# Shaping an antibody Fv against YoeB

The surface covered here belongs to YoeB, a putative bacterial mRNA interferase. It runs from a strand edge near the N terminus across a neighboring helical face, mixing charged and hydrophobic side chains. All structures and outcomes below came from model predictions, and none from experiment.

Target sequence: MYEIEFSKEAVKHVLLMRKSSPQLFKKLEKLLDELREHPYTGTGHPEQLRYLEGVWSRQLDKKNRIRYMVNETTVIVFIISAWGHYDDK

Starting Fv: VH: QVQLQESGPGLVKPSQTLSLSCTVSGGSISSRGSYWSWIRQYPGKGLEWIGYIRYRGRTNYNPSLKSRITISQHTSENQFSLKLNSVTVADTAVYYCARNPDLYTEKRNASIWGQGTMVTVSS VL: QSVLTQPPSASGSPGQSVTISCTGTSSDVDDMEFVSWYQHHPGKAPKLIISEGDFRQSGVPDRFSGSKSGNTASLTVSGLQAEDEAEYYCSSSIGGDQWVFGGGTKLTVL

Here is the predicted structure of the unmutated complex.
């Protein structure tokens, strides 16, 4: 079972999501539960980004996704960003 | 809904070990994504973080107290504990246990606290 | 000395506004944008009122607000009421892992 840590940028994204989009935040919470158990499989079409070594992506919805890394030595999932929605103009 | 209750002796003699337990109800000590903290306050001083234990058993302690602290999980009793060795009058305080979520990398957002237990160190 | 500096006291009359500052005194203190605020009435448990700089917790009146400018986080209490008389603590972290509190501010409602 993995522990989850967040970058400073990811904390900002999650806080904005919690404040402005409670439904999306509930989806994020469920996705984090999956990452704790099985970081490479599950909802949101998990895929490894080829241009960023060791970086994974999952969709939260049509406009938002999370990016994360998995460290198997420390058993930590590090959330890099949960973005897309916040710059949408 | 999660609730926390501290228990232990109210009076401890100098040089002895202070032992406290925090009982978790309405949830599990093994609940993933949770940090379990001890915090204290002496009436003439502010709040002081003592340390936490994560649900996987990993601990982190306040460096000023680290040499005297042990925080442990007791999963079968749904409790976590604090042992503070070699106490002095300066360790007289109200001791709180608290739950911190791990949704954030900042381990200071304790929204669930016990009611506190007064511990007096006196000869 | 605390790595988070607060004034030891603050005061105001009913209906006025009071601002309590919290300043990071070391480069080791994490970004002040994520400061949390606790209200503590003697004899009760501390209560988280503001998290992550400005996110008001459920059940906390709108007259409590958090903000940040540079290396200083601020708690503003507007429309002061007698029950606001309490100790107020800011909190943050060092190195992402050590939870720290400011020295606390005793707010007196005159």
């Amino acid at each position: 079972m993995y522990e989850i840590e967040f970058s400073k940028e990811a904390v900002k994204h999650v806080l904005l999501m919690r404040k402005s989009s409670p439904q999306l935040f509930k989806k994020l919470e469920k996705l984090l539960d999956e990452l704790r158990e099985h970081p490479y499989t599950g909802t949101g079409h998990p895929e490894q980004l080829r241009y960023l070594e060791g970086v994974w992506s999952r969709q939260l919805d049509k406009k938002n996704r999370i990016r994360y890394m998995v460290n198997e030595t420390t058993v930590i999932v590090f959330i890099i960003s949960a973005w897309g929605h916040y710059d949408d103009k | 809904q999660v609730q926390l209750q501290e228990s232990g002796p109210g009076l401890v003699k100098p040089s002895q070990t202070l032992s406290l337990s925090c009982t978790v109800s309405g949830g599990s000590i093994s609940s993933r994504g949770s940090y379990w903290s001890w915090i204290r306050q002496y009436p003439g001083k502010g709040l002081e973080w003592i340390g936490y234990i994560r649900y996987r058993g990993r601990t982190n302690y306040n460096p000023s107290l680290k040499s005297r602290i042990t925080i442990s999980q007791h999963t079968s009793e749904n409790q976590f504990s604090l042992k503070l060795n070699s106490v002095t009058v300066a360790d007289t305080a109200v001791y709180y246990c608290a739950r911190n979520p791990d949704l954030y990398t900042e381990k200071r957002n304790a929204s669930i606290w016990g009611q506190g237990t007064m511990v007096t160190v006196s000869s | 000395q605390s790595v988070l500096t607060q004034p030891p006291s603050a005061s105001g009359s009913p209906g006025q506004s009071v601002t309590i500052s919290c300043t990071g005194t070391s480069s080791d203190v994490d970004d002040m944008e994520f400061v949390s605020w606790y209200q503590h009435h003697p004899g009760k448990a501390p209560k988280l009122i503001i998290s992550e700089g400005d996110f008001r917790q459920s059940g906390v009146p709108d007259r409590f607000s958090g903000s940040k400018s540079g290396n200083t986080a601020s708690l503003t209490v507007s429309g002061l009421q007698a029950e606001d008389e309490a100790e107020y603590y800011c909190s943050s972290s060092i190195g992402g892992d050590q939870w720290v509190f400011g020295g606390g501010t005793k707010l007196t409602v005159l």

Numbering is sequential along each chain, without an antibody scheme. Binder residues carry a VH or VL label, and unlabeled residues are YoeB's. Each design was compared with the parent sequence, meaning the best one up to that point.

## The VH loops and the helical face

The first design combined VH p.Tyr104Trp in CDR-H3 with VL p.Ser51Asp in the framework and VL p.Phe55Tyr in CDR-L2. The starting Fv had no reliable placement, so the old contacts were unknown. The prediction was reduced binding. The new placement was also uncertain, leaving no contacts to explain why.

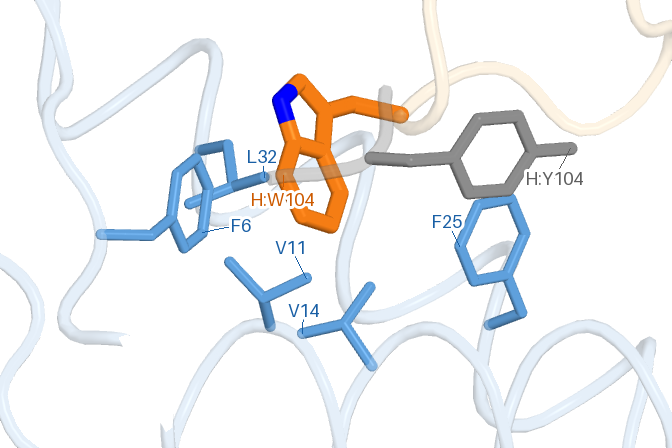
VH p.Tyr104Trp near Phe6, Val14 and Phe25, with the old binder overlaid on the new pose, the old side chain gray, the new one orange and target residues blue. Here and below, any dashes link polar atoms that lie close in one sampled model; only those that persist from model to model count as bonds in the text.

Next came VH p.Gly33Lys in CDR-H1 and VH p.Thr105Ser in CDR-H3, again with no known prior contacts. Relative to the parent sequence, predicted binding improved, and both were kept. A defined pose emerged, with VH Lys33 forming a salt bridge to Asp33, despite the like charge of nearby Arg36, and VH Ser105 resting against Phe6. The charge pair may have anchored the Fv, though neither substitution was tested alone.

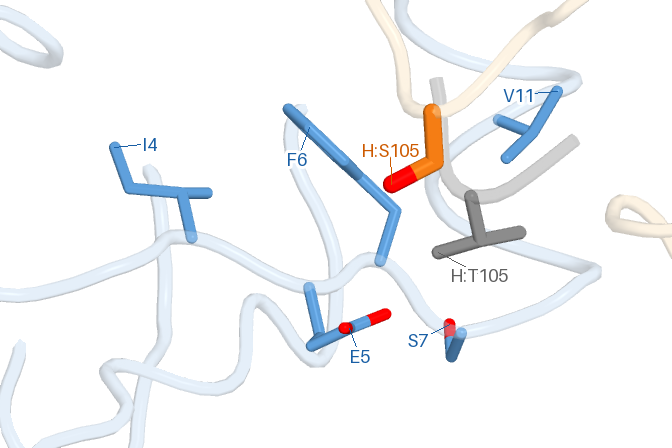
VH p.Thr105Ser beside Ile4, Phe6 and Val11.

VH p.Lys33Tyr, p.Tyr104Ile and p.Glu106Val followed. The lysine had paired with Asp33, the tyrosine had packed against Val14, Arg18 and Phe25 while hydrogen-bonding to Arg18, and the glutamate had grazed Val11. Modelled binding went down. The pose became uncertain again, plausibly because tyrosine could not replace the salt bridge, although the other changes may have contributed.

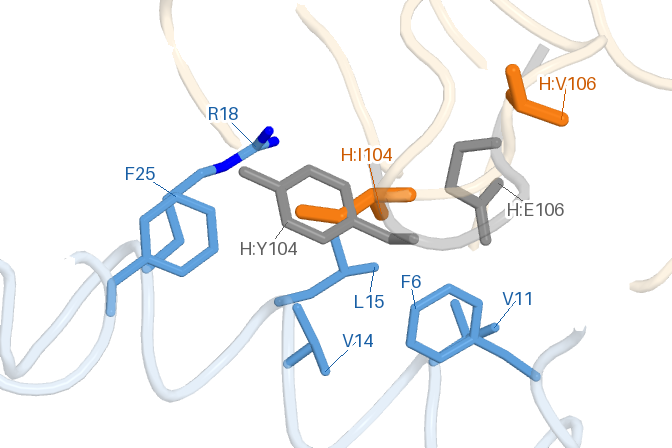
VH p.Tyr104Ile and p.Glu106Val near Val11, Val14, Arg18 and Phe25.

## The strand edge and CDR-H3

In another design, VH p.Tyr55Ser replaced a CDR-H2 ring lying on Met1, while VH p.Leu103Ile and p.Glu106Ser replaced residues that only brushed Glu29 and Val11, respectively. The model called for enhanced binding, and all three entered the parent sequence. VH Ser55 hydrogen-bonded to Glu3 through backbone and side chain. VH Ile103 lightly touched Phe6, Phe25, Glu29 and Leu32, and VH Ser106 made no lasting contact. A small hydroxyl probably suited the acidic strand edge better than a ring.

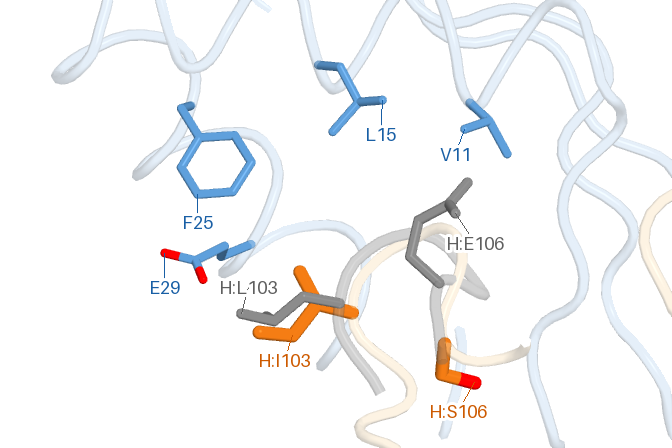
VH p.Leu103Ile and p.Glu106Ser near Val11, Leu15, Phe25 and Glu29.

VH p.Arg54Ser and p.Tyr104Gly were then joined by VL p.Phe55Tyr. The arginine had formed salt bridges with Glu3 and Glu5 and bonded to the Ile4 backbone. The tyrosine had lain against Val14, Leu15, Arg18 and Phe25, and the phenylalanine against Arg18 and Lys19. Predicted binding improved, so this became the parent sequence.

VH Ser54 hydrogen-bonded to Glu3, but VH Ser55 lost its bonds there. VH Gly104 merely skimmed Phe6 and Val11, and VL Tyr55 kept its predecessor's partners. The thinner contacts did not explain the gain. Perhaps glycine let CDR-H3 settle more comfortably.

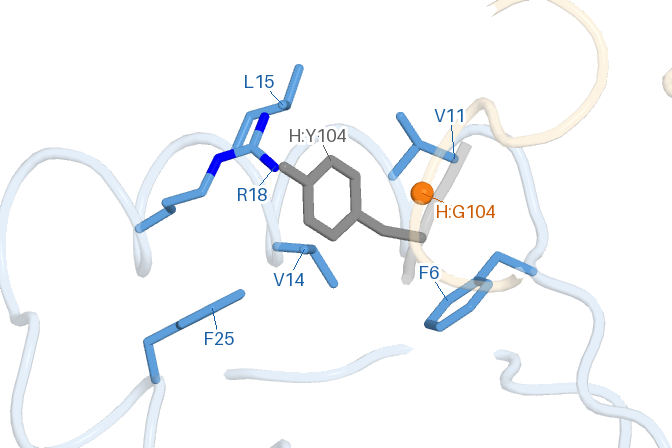
VH p.Tyr104Gly facing Val11, Val14, Leu15, Arg18 and Phe25.

VH p.Arg32Asn changed a CDR-H1 residue resting on Met1, and VH p.Ser54Arg reversed the substitution that had put serine against Glu3. Computed binding was up, and both were carried forward. VH Asn32 packed against Tyr2 and bonded to its backbone, while VH Arg54 lay along Glu3 and regained the Ile4 backbone.

VH Ser55 recovered its Glu3 bonds. VH Arg56 exchanged its Glu3 salt bridge for a backbone hydrogen bond and released Thr74, and VL Phe34 left Val11. The richer hydrogen bonding along the strand likely outweighed those losses.

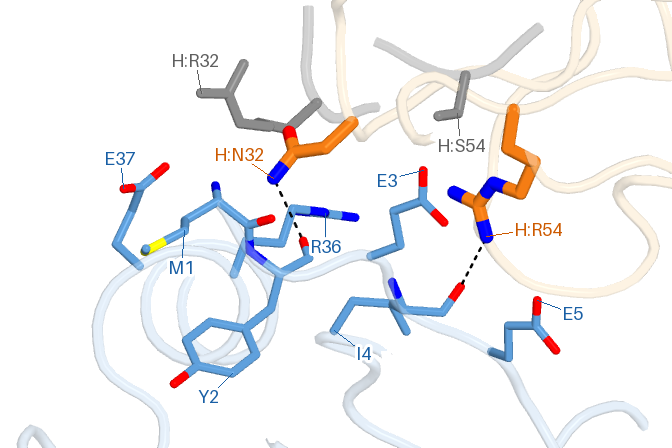
VH p.Arg32Asn and p.Ser54Arg beside Met1, Tyr2, Glu3 and Ile4.

## The hydrophobic patch and its charged rim

VL p.Glu33Asp and p.Glu52Val altered glutamates that formed salt bridges with Lys19 and Arg18, respectively, the latter also touching Leu15. The predicted effect on binding was negligible, and the parent sequence stayed. The shorter VL Asp33 had no stable partner, and VL Val52 retained only Leu15. These salt bridges may have contributed little, as is common where water competes for exposed charges.

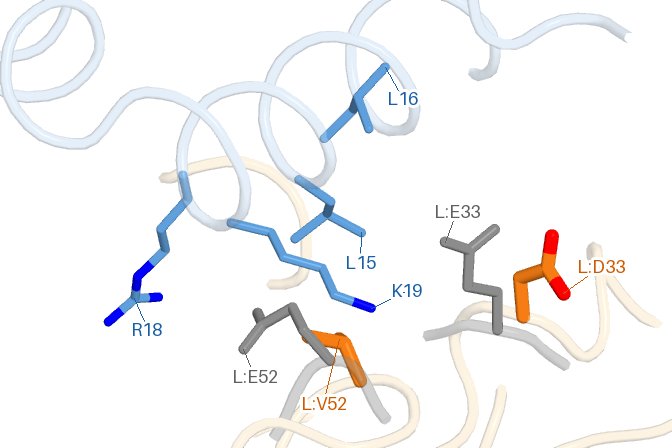
VL p.Glu52Val and p.Glu33Asp near Leu15, Arg18 and Lys19.

VH p.Gly104Tyr came with VH p.Asn109Asp and VL p.Gly95Glu. Only VH Gly104 had touched the target, lightly, at Phe6, Val11, Val14 and Leu15. Predicted binding deteriorated sharply. VH Tyr104 packed against Phe6, Leu32 and Arg36, hydrogen-bonding to the last. VL Glu95 grazed Lys8, and VH Asp109 found no partner. The ring may have strained the loop, or the added acids may have carried a cost.

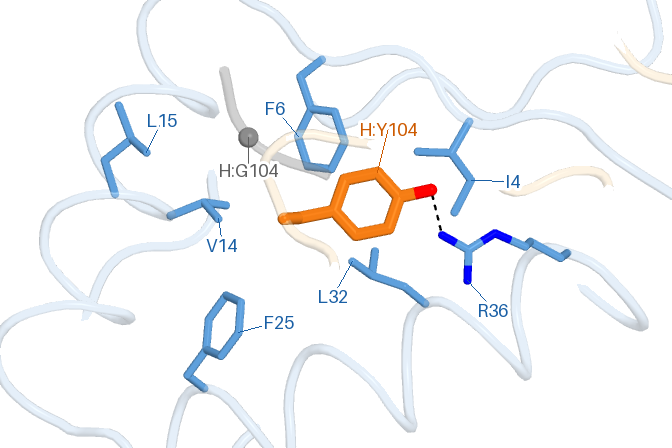
VH p.Gly104Tyr among Phe6, Phe25, Leu32 and Arg36.

VH p.Gly104Tyr was also paired with VH p.Arg56Thr, changing both the lightly touching glycine and an arginine that lay against Glu3 and Val75. Modelled binding was far down. VH Thr56 bonded to Glu3 but missed Val75, and VH Tyr104 contacted Val14, Leu15, Arg18 and Phe25. VH Arg54 gained a Glu3 salt bridge, but VH Ser55 lost its bonds and VH Ile103 left Phe25. The ring seemed to gain contacts at its neighbor's expense.

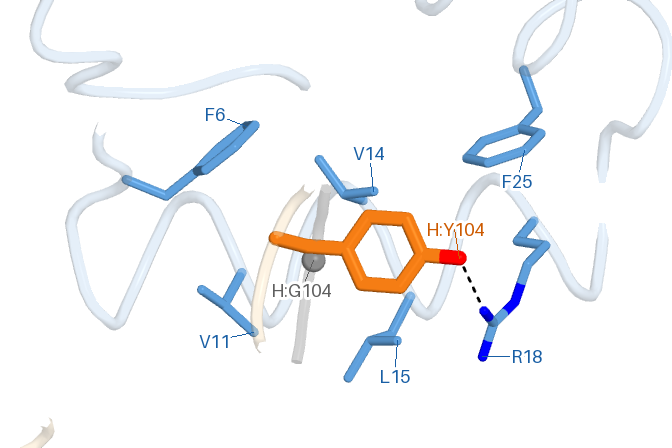
VH p.Gly104Tyr beside Val14, Leu15, Arg18 and Phe25.

A further design combined VH p.Gly104Tyr, at that same glancing contact, with VL p.Phe34Leu, whose CDR-L1 ring had covered Lys12, Leu15 and Leu16. The prediction was weaker binding. VL Leu34 reached only Leu15, and VH Tyr104 again took over Phe25 from VH Ile103. VH Arg54 paired with Glu3, while VL Lys68 came near the like-charged Lys19. Crowding in CDR-H3 was again a plausible cause.

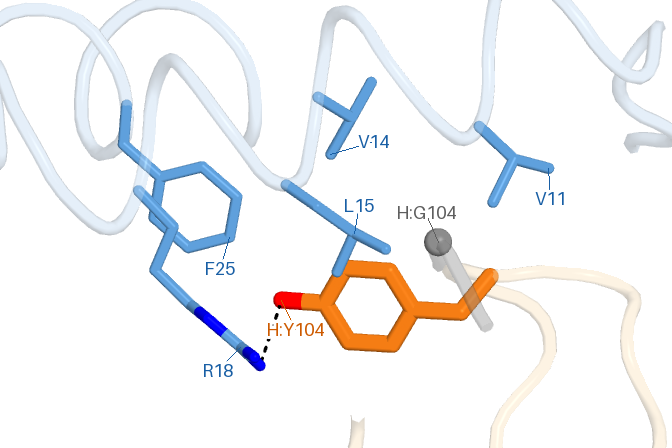
VH p.Gly104Tyr near Val11, Leu15, Arg18 and Phe25.

VL p.Phe34Leu next accompanied VL p.Asp97Asn, replacing the ring on Lys12, Leu15 and Leu16 and a CDR-L3 aspartate with no steady partner. Predicted binding deteriorated. The pose shifted, with VL Leu34 on Val11 and Leu15 and VL Asn97 still unengaged. VH Ile103 traded Phe25 and Leu32 for Phe6, Leu15 and a backbone bond to Arg18, perhaps a poorer seat.

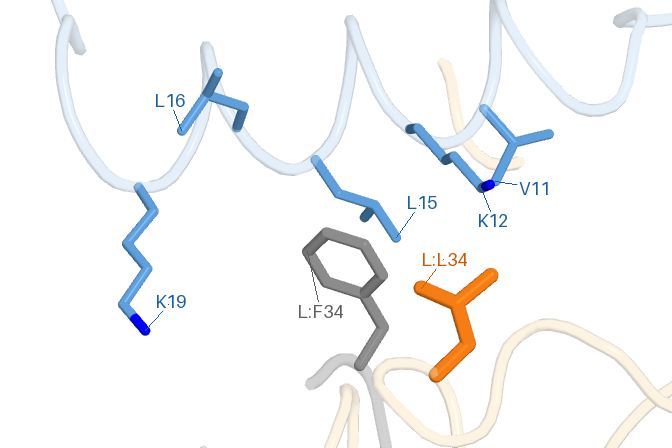
VL p.Phe34Leu near Val11, Lys12, Leu15 and Leu16.

VH p.Arg56Thr and p.Gly104Tyr were then combined with VH p.Arg58Val. Beyond VH Arg56 on Glu3 and Val75 and the glycine's faint contacts, this changed an arginine that bridged Glu3 and Glu5 and packed against Ile76. Computed binding fell steeply. VH Val58 lost contact, VH Thr56 held only Glu3, and VH Tyr104 lay on Phe25, which VH Ile103 vacated. VH Arg54 gained a Glu3 salt bridge, but stripping positive charge from this acidic edge probably hurt.

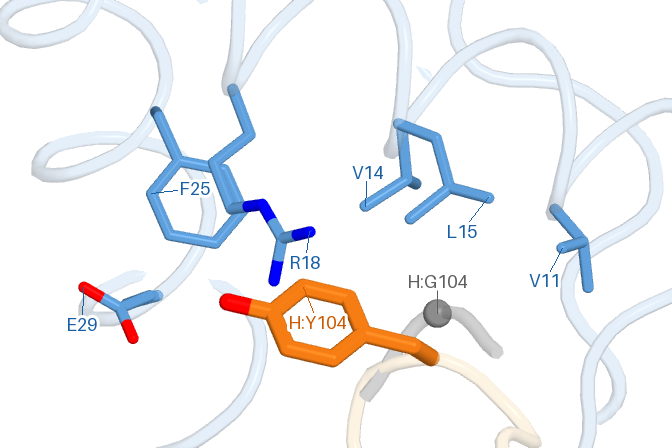
VH p.Gly104Tyr near Val14, Arg18, Phe25 and Glu29.

VL p.Phe34Leu, removing the ring over Lys12, Leu15 and Leu16, was also tried with VL p.Gly95Glu at a noncontacting position. The model predicted essentially no effect on binding, so neither was kept. VL Leu34 touched only Leu15, VL Glu95 had no stable partner, and VH Arg54 paired with Glu3. The ring was apparently dispensable in this combination.

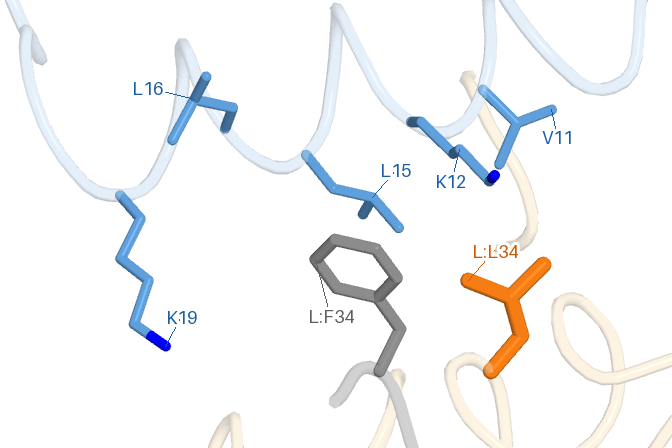
VL p.Phe34Leu facing Lys12, Leu15, Leu16 and Lys19.

VH p.Arg56Thr and p.Gly104Tyr were joined by VL p.Ile94Leu. The arginine had met Glu3 and Val75, the glycine had skimmed the hydrophobic patch, and the isoleucine had no steady contact. Predicted binding deteriorated greatly.

In a shifted pose, VH Tyr104 met Phe6, Phe25, Leu32 and Arg36, while VH Ile103 gained Phe6, Val11 and Arg18. VL Leu94 reached Val11, and VH Thr56 held Glu3. VH Asn32 and VH Ser55 lost their strand hydrogen bonds, which the new packing apparently could not offset.

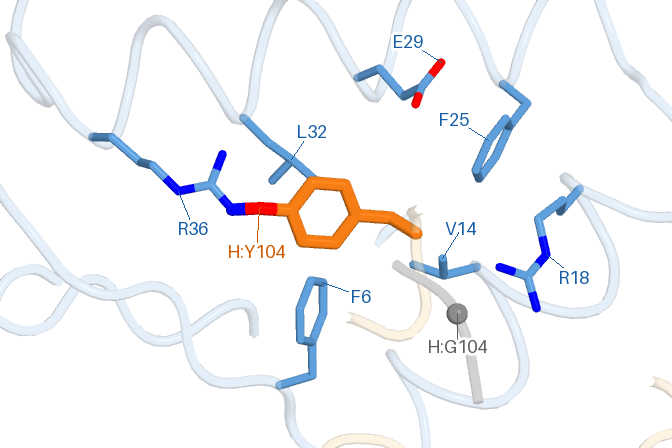
VH p.Gly104Tyr near Phe6, Phe25, Leu32 and Arg36, with the old binder overlaid on the new pose.

VL p.Gly95Glu and p.Asp97Asn changed two CDR-L3 residues without steady target contacts. Modelled binding was flat, and the parent sequence stayed. Neither new residue engaged YoeB, which probably explains the tolerance. Elsewhere, VH Arg54 paired with Glu3, VH Ile103 gained Phe6 and VL Phe34 gained Val11, without evident benefit.

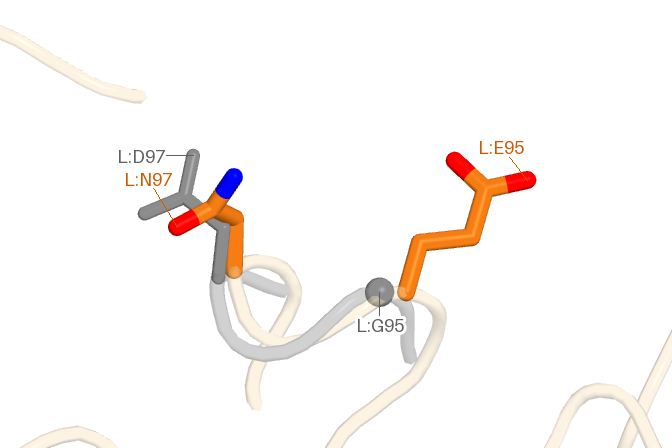
VL p.Gly95Glu and p.Asp97Asn, with the old binder overlaid on the new pose and no target residue close enough to draw.

## What YoeB wants from a binder

The best design carried VH p.Arg32Asn, p.Gly33Lys, p.Tyr55Ser, p.Leu103Ile, p.Tyr104Gly, p.Thr105Ser and p.Glu106Ser, plus VL p.Phe55Tyr. Its predicted binding far exceeded the start's, with moderate confidence in the interface.

Final Fv: VH: QVQLQESGPGLVKPSQTLSLSCTVSGGSISSNKSYWSWIRQYPGKGLEWIGYIRSRGRTNYNPSLKSRITISQHTSENQFSLKLNSVTVADTAVYYCARNPDIGSSKRNASIWGQGTMVTVSS VL: QSVLTQPPSASGSPGQSVTISCTGTSSDVDDMEFVSWYQHHPGKAPKLIISEGDYRQSGVPDRFSGSKSGNTASLTVSGLQAEDEAEYYCSSSIGGDQWVFGGGTKLTVL

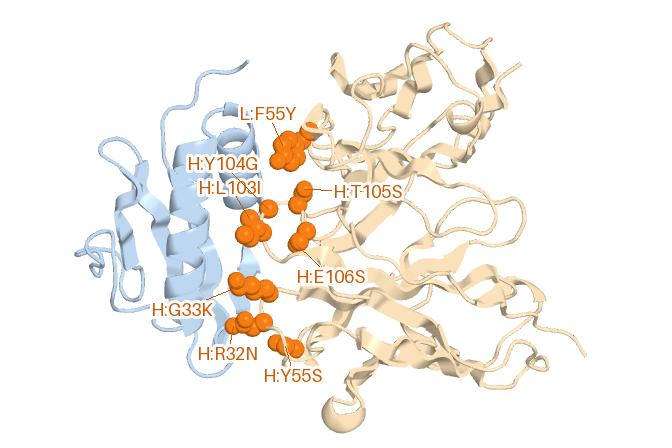
The whole final complex, with YoeB pale blue, the Fv pale orange and side chains that differ from the start as orange spheres.

Along the strand from Tyr2 to Glu5, the predictions favored hydrogen-bonding and basic side chains: VH Asn32, VH Ser55 and arginines at VH 54, 56 and 58. On the helical face they favored complementary charges, with VH Lys33 opposite Asp33 and VH Asp102 opposite Arg36. The hydrophobic patch suited compact residues, with VH Ile103 on Phe25 and Leu32, VH Ser105 on Leu15 and glycine between them.

VL Phe34 covered Leu15 and Leu16, and acids at VL 30, 31, 33, 52 and 54 met Lys8, Lys12, Arg18 and Lys19, although the two tested tolerated change.

The predictions argued against losing VH Lys33, shortening VH Arg56 or VH Arg58, and restoring a ring at VH 104. None of these was tested alone, but every design that brought back that tyrosine was predicted to bind worse, however well the ring itself packed.